# Fitting a minibinder to the helices and loops of GrdX

This site on GrdX, a protein from Lactobacillales, posed a mixed chemical problem. Greasy side chains lay among acids, bases and exposed loop backbone, and a binder had to cover the former while accommodating the rest.

Target sequence: MKIITNNPLVAKEIDNIPIDFIEGSYRDVLLKAHRDIVENSYALLTHPLSGSIKPNETVYKSIIVAPQKSHSVDMESLVIVEKAIDVYDHFQEMRKTPDWNERILEDFAVVDFHIIQGAISQIQVPPRYL

Starting binder, 63 residues: MTLEEAIELYGVFVRVFEYVGVDEEDEKYLEKFAGSPKEIFKYHEKKALRLLIKAIKEEEEKQ

In silico complex, binder last:
């Protein structure tokens, strides 16, 4: 599995899982996940909107994907990621991403990092409960 | 994690939700696709609070 992320804190602090670092927006992370699902037979292990308060305003996003044994497209993942892009665009049309100061951006990075660490723990130790 | 780290983590979760703010229309829209933002964020805030409580107990045991 790998982590697709635009969060520099994730890229810095997580060293036991391959990082696919995206120099871009939340939307660019979604587009990379979409490409991996369509072209490289990846499946989502995390929901691309989960833990995001409002996707166009929360700047940072990390997504965990894993390769499929099949070479076919995982249709469940495709529907989810395409819908996530539509949801992002819905909010972006209503309001532009705020010009957050550095302290607020650091807080967003910490939230995303903590949430993805929790998701990694659930995947590596199969969770039975939420 | 240290007590100071746990305090900071809990504070970050509280602050971040206030920065963005989610009105009732946003809540209804997002609930259809990804679940309630308020409920999901409250879940993570509670996890951070449990980590803080654990750190407090561990600090007391060192005394």
């Amino acid at each position: 599995m790998k982590i697709i992320t635009n969060n520099p804190l994730v890229a810095k602090e997580i060293d036991n899982i391959p990082i696919d670092f995206i120099e871009g927006s939340y939307r660019d992370v979604l587009l990379k996940a979409h490409r991996d699902i369509v072209e490289n037979s990846y499946a989502l292990l995390t929901h691309p909107l989960s833990g995001s308060i409002k996707p166009n305003e929360t700047v940072y996003k990390s997504i965990i994907v894993a390769p499929q044994k099949s070479h076919s497209v995982d249709m469940e993942s495709l529907v989810i990621v395409e819908k996530a892009i539509d949801v992002y665009d819905h909010f972006q049309e209503m309001r532009k991403t705020p010009d957050w100061n550095e302290r607020i951006l650091e807080d967003f990075a910490v939230v995303d990092f903590h949430i993805i660490q929790g998701a990694i723990s659930q995947i590596q130790v199969p969770p039975r409960y939420l | 994690m240290t007590l100071e780290e746990a305090i900071e983590l809990y504070g970050v979760f509280v602050r971040v939700f206030e920065y963005v703010g989610v009105d009732e229309e946003d809540e209804k829209y997002l609930e259809k696709f990804a679940g309630s933002p308020k409920e999901i964020f409250k879940y993570h805030e509670k996890k951070a609070l449990r980590l803080l409580i654990k750190a407090i107990k561990e600090e007391e045991e060192k005394q």

All structures and binding effects described here were computed, and none was measured. Each mutant was made from the best design so far, the incumbent, and compared with it.

## Contacts along helices 1 and 3

The mutant V20S+H44Q was classified as strongly affinity-reducing in the prediction. Binder Val20, in helix 1, had nestled among target Ile53, Lys54, Glu57 and Phe108. Serine kept Ile53 and hydrogen-bonded to Glu57, but let go of Lys54 and Phe108. In helix 3, glutamine met target Ile115 as His44 had.

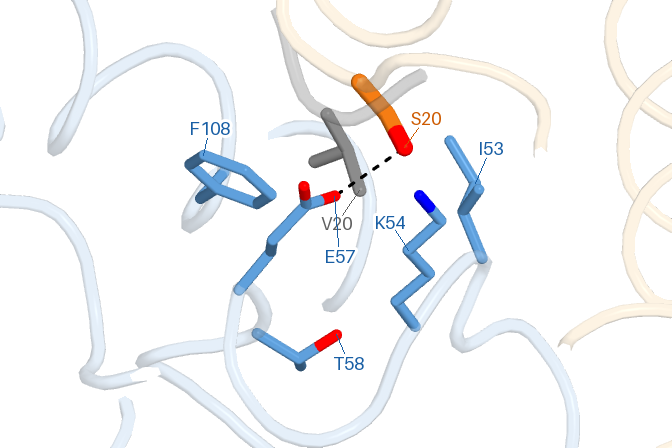
V20S among target Ile53, Lys54, Glu57 and Phe108, with the old side chain gray, the new one orange and target residues blue. Throughout, dashed lines are the polar contacts of just the one model drawn; the text counts only contacts that most of the models share.

The complex bearing V20S+H44F was predicted to be looser than the incumbent's. Phenylalanine preserved the contact with target Ile115, while binder Ser20 hydrogen-bonded to Glu57 and, through the backbone, to Lys54. Target Phe108 was again abandoned, suggesting that polar bonds were poor payment for lost hydrophobic cover, although serine was never tested alone.

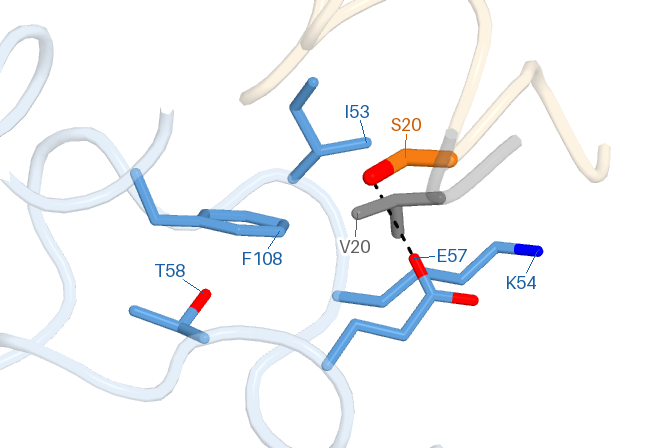
V20S beside target Ile53, Lys54, Glu57 and Phe108.

For R15Y+H44F, the takeaway was that predicted binding deteriorated sharply. Binder Arg15 had formed a salt bridge with target Asp107, despite lying near the like-charged Arg103. Tyrosine could not supply that charge, but the mutant yielded no reliable bound structure, so the explanation remained tentative.

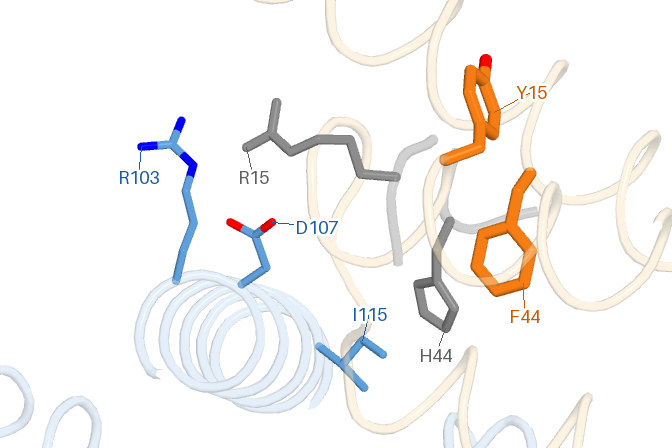
R15Y+H44F laid onto the earlier design's pose, with target Arg103, Asp107 and Ile115.

V12R+V20T was classed as about neutral for predicted affinity. Binder Arg12 retained valine's contacts with target Asp107 and Val110 and added salt bridges to Glu106 and Asp107. Binder Thr20, branched like valine and bearing a methyl group, held both Ile53 and Phe108, perhaps making it a gentler substitution than serine. The starting design remained the incumbent.

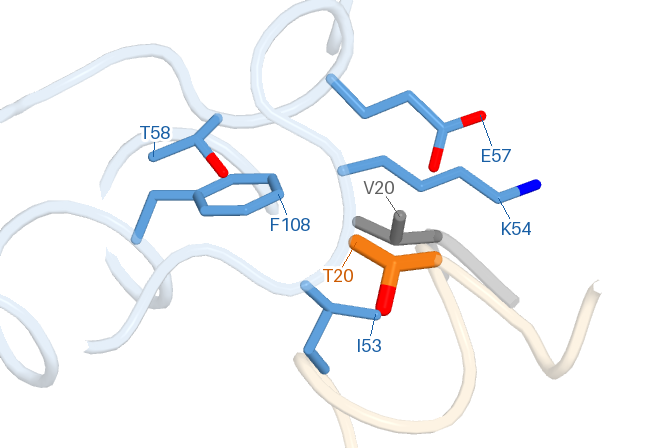
V20T with target Ile53, Lys54, Glu57 and Phe108.

## Helix 2 and the middle of helix 1

With F33H+A34K, the complex was expected to be far looser. Binder Phe33, in helix 2, had rested against target Lys83 and Val87; the smaller, more polar histidine kept only Val87. In the following loop, lysine maintained Ala34's contact with target Leu49, hydrogen-bonded to its backbone and reached His47. Those gains apparently did not offset the lost hydrophobic contact or the cost of a new charge.

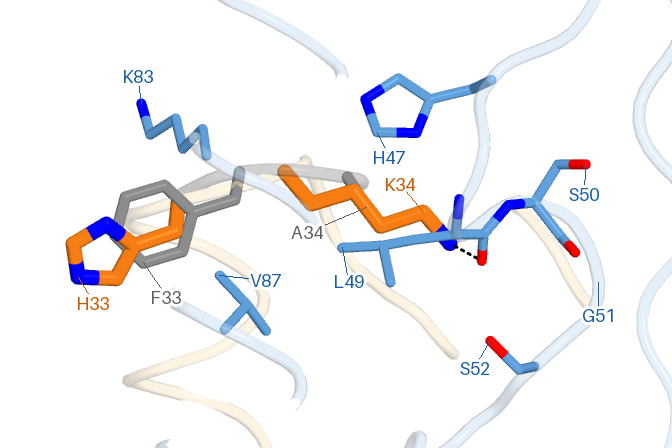
F33H+A34K with target His47, Leu49, Lys83 and Val87.

Modelled binding fell steeply with F13L+L30W. Binder Phe13, in helix 1, had spanned target Val111, His114 and Ile115, whereas leucine only grazed Val111. In helix 2, tryptophan extended Leu30's contact with target Phe91 to Leu49, Lys54, Pro55 and Val87. Yet binder Phe17 and Val20 both lost Ile53, so the bulky ring may have displaced the packing nearby.

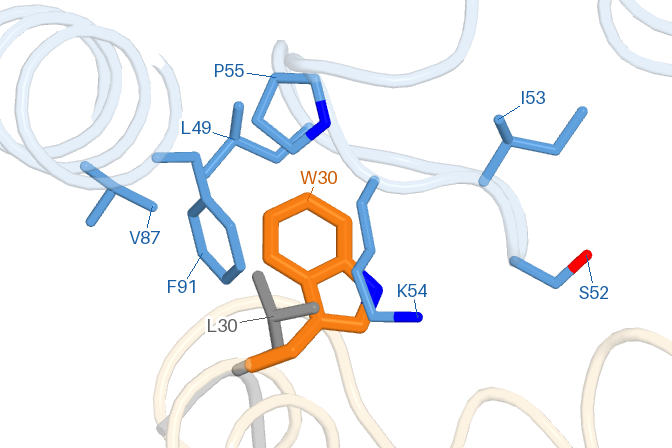
L30W among target Leu49, Lys54, Pro55, Val87 and Phe91.

The prediction rated F13I+V16D as strongly affinity-reducing. Binder Val16 had sat against target Asp107, Phe108 and Val111, where an aspartate would face both a like charge and a greasy surface. Isoleucine also removed the ring at binder position 13. These were plausible penalties, but no trustworthy binding mode emerged to check them against.

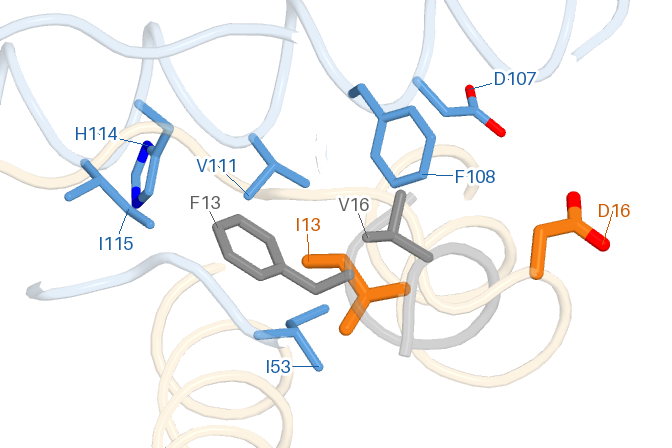
F13I+V16D laid onto the earlier design's pose, with target Asp107, Phe108, Val111, His114 and Ile115.

## The target's Val110 and Ile53 surfaces

The complex carrying V12A+F41Y was predicted to be tighter than the incumbent's. Binder Ala12 still touched target Asp107 and Val110, so the extra bulk of valine seemed unnecessary. In helix 3, Tyr41 kept phenylalanine's contact with target Ile53 but not with Val111. The contacts did not explain the gain, and neither mutation could be credited alone. Both were carried forward in the new incumbent.

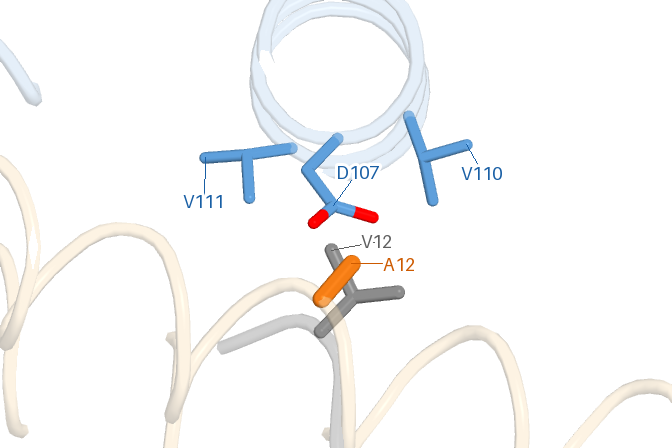
V12A facing target Asp107, Val110 and Val111.

With F13Y+Y29D, predicted binding deteriorated greatly. Binder Tyr13 kept target Val111 and Ile115 but lost His114. In helix 2, Tyr29 had covered target Val87, His90 and Phe91; aspartate hydrogen-bonded to His90 and touched Phe91 and Met94, but left Val87. Binder Phe33 lost Val87 too, suggesting that a short, charged side chain suited this largely nonpolar patch poorly.

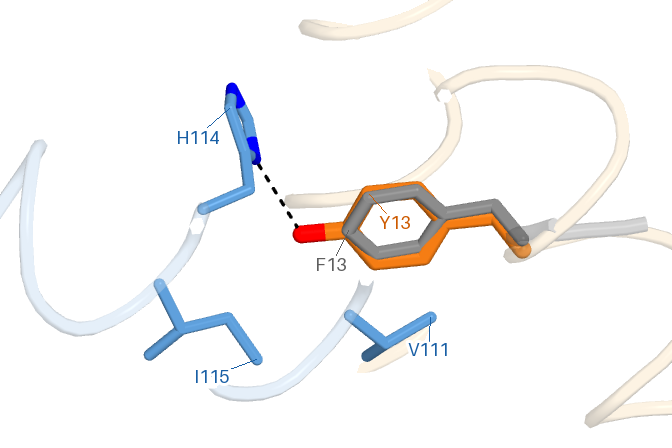
F13Y next to target Val111, His114 and Ile115.

L9K+Y41F was classified as heavily reducing predicted affinity. In helix 1, lysine touched target His114 as binder Leu9 had, while the restored Phe41 only brushed Ile53. A positive charge beside the histidine might have been unwelcome, but such modest contact changes did not account for so large a drop.

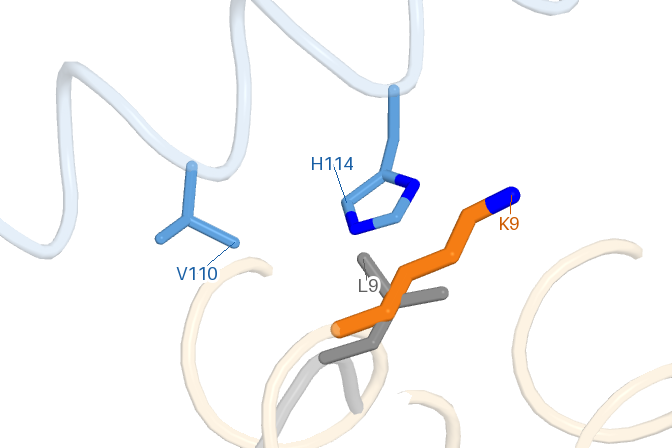
L9K near target Val110 and His114.

## The edges of the interface and the target's Ser50 loop

The D26N+L51Q complex was computed to be about as tight as the incumbent's. Binder Asp26, in helix 2, was by then paired with target Arg95, having originally paired with Lys54. Asparagine gave up the salt bridge but stayed against Phe91, so the charge appeared dispensable. Binder position 51, in helix 3, only skimmed target His114 with either side chain. Neither mutation was kept.

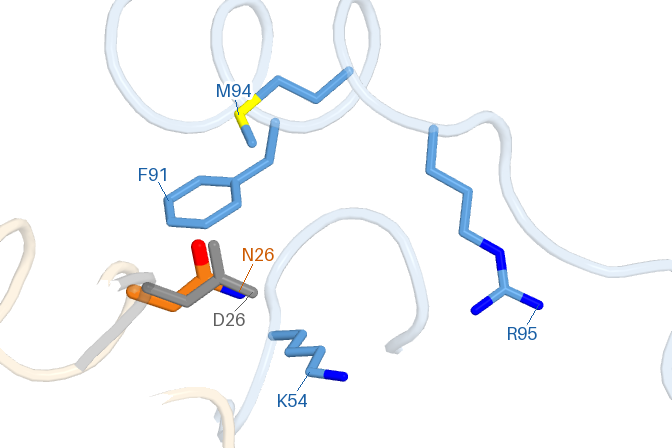
D26N with target Lys54, Phe91, Met94 and Arg95.

The takeaway for A34Y+I40N was that predicted binding improved. Binder Ala34 had reached only target Leu49; tyrosine lay against His47, Leu49 and Ser50 and hydrogen-bonded to Ser50. In helix 3, Ile40 had scarcely met target Ser50 and Gly51, whereas asparagine hydrogen-bonded to the Gly51 backbone. Loops often leave polar groups available, and this pair plausibly satisfied them while adding cover. Both mutations joined the incumbent, their separate contributions unresolved.

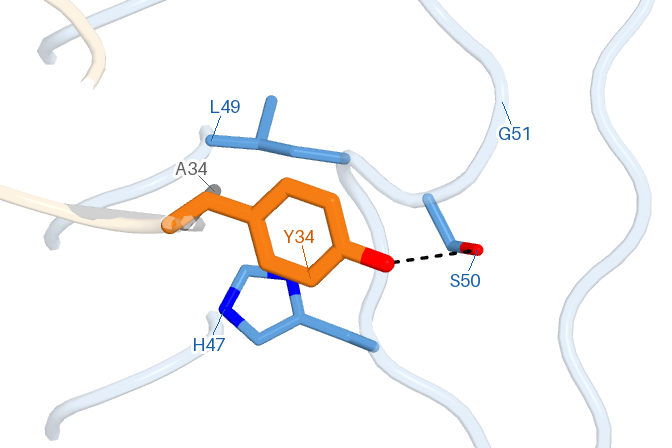
A34Y against target His47, Leu49, Ser50 and Gly51.

F13Y+G21E was modelled as strongly affinity-reducing. Binder Tyr13 retained only target Val111, losing His114 and Ile115, and binder Val16 slipped off Val111. Loop residue Gly21 had made little contact; glutamate gained a backbone hydrogen bond to target Lys54, but binder Val20 lost its own. Even an added hydroxyl seemed to disturb the fit at position 13, though removing the flexible glycine could also have mattered.

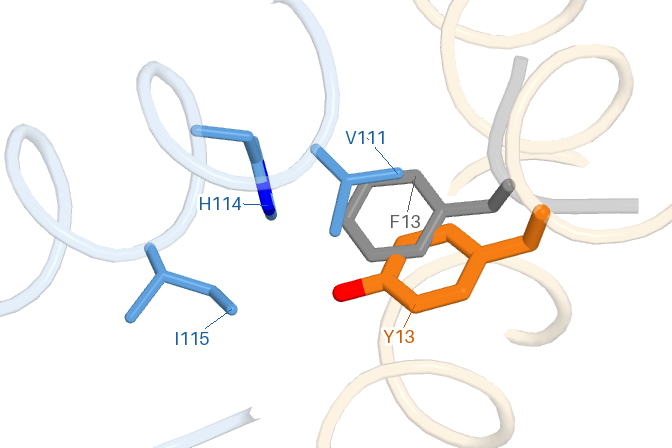
F13Y with target Val111, His114 and Ile115.

## The target's His114 and Phe91 surfaces

The complex bearing L9S+V22I was predicted to differ little from the incumbent's. Binder Ser9 still met target His114, suggesting that this position did not need leucine's bulk. In the loop after helix 1, Val22 had only glanced off target Ile53, while isoleucine settled against Ile53 and Lys54. The added contact brought no net gain, and the incumbent stayed.

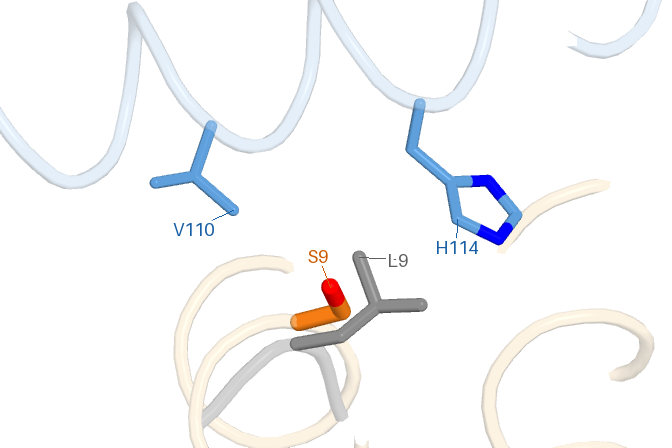
L9S beside target Val110 and His114.

For Y29M+Y41F, expected binding held roughly steady, leaving the incumbent in place. Binder Met29 lost target Val87 but kept His90 and Phe91, so an uncharged, greasy chain could apparently stand in for the ring. Binder Phe41 touched both Ile53 and Val111. Its tolerance here cast suspicion on Lys9 in the earlier L9K+Y41F mutant, although the backgrounds differed.

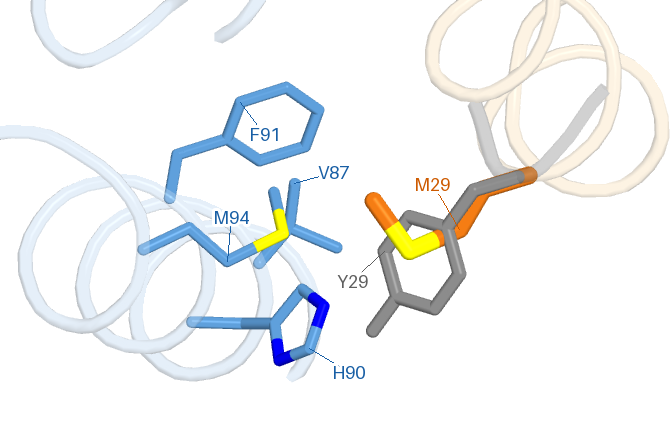
Y29M facing target Val87, His90, Phe91 and Met94.

E8M+L30M was classed as approximately neutral in predicted affinity and was not adopted. Binder position 8, in helix 1, made no consistent target contact as glutamate or methionine. Binder Met30 kept leucine's contacts with target Pro55 and Phe91 and added Val87. Its flexible chain presumably fitted where tryptophan had been too bulky.

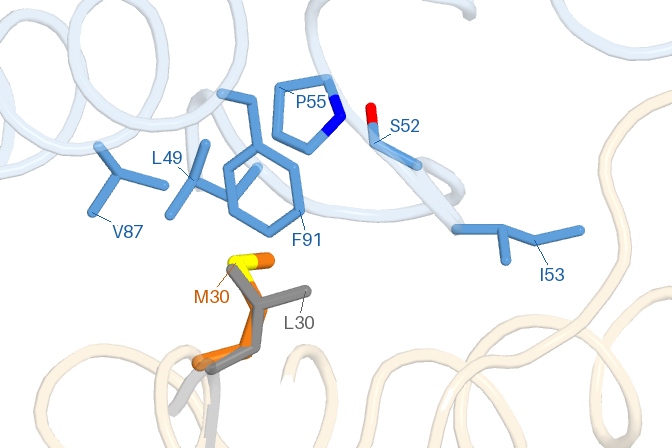
L30M among target Leu49, Pro55, Val87 and Phe91.

## The whole interface

The best design carried V12A+F41Y and A34Y+I40N. It was predicted to bind better than the starting binder, with a confidently modelled interface.

Final binder: MTLEEAIELYGAFVRVFEYVGVDEEDEKYLEKFYGSPKENYKYHEKKALRLLIKAIKEEEEKQ

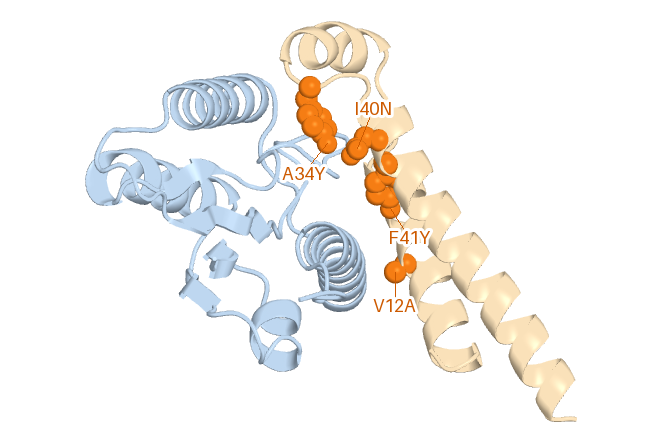
The final complex, with the target pale blue, the binder pale orange and side chains that differ from the start as orange spheres.

The predictions favored a hydrophobic center: binder Phe13 over target Val111, His114 and Ile115, Val16 against Phe108 and Val111, and Val20, or possibly threonine, between Ile53 and Phe108. Binder Phe17, Pro37 and an aromatic ring at position 41 also covered Ile53. Across target Val87 and Phe91, they favored tyrosine or methionine at binder position 29, leucine or methionine at 30, and phenylalanine at 33.

Around that center, the favored design offered Arg15 and Tyr19 to target Asp107, a small Ala12 beside it, and Tyr34 and Asn40 as hydrogen-bonding partners for Ser50 and Gly51. Because mutations came in pairs, the warnings remained inferences, but the predictions argued against replacing binder Phe13 or Arg15, and against lysine at 9, aspartate at 16 or 29, serine at 20 and tryptophan at 30. Overall, they favored adding polar contacts at the edges while leaving the hydrophobic packing intact.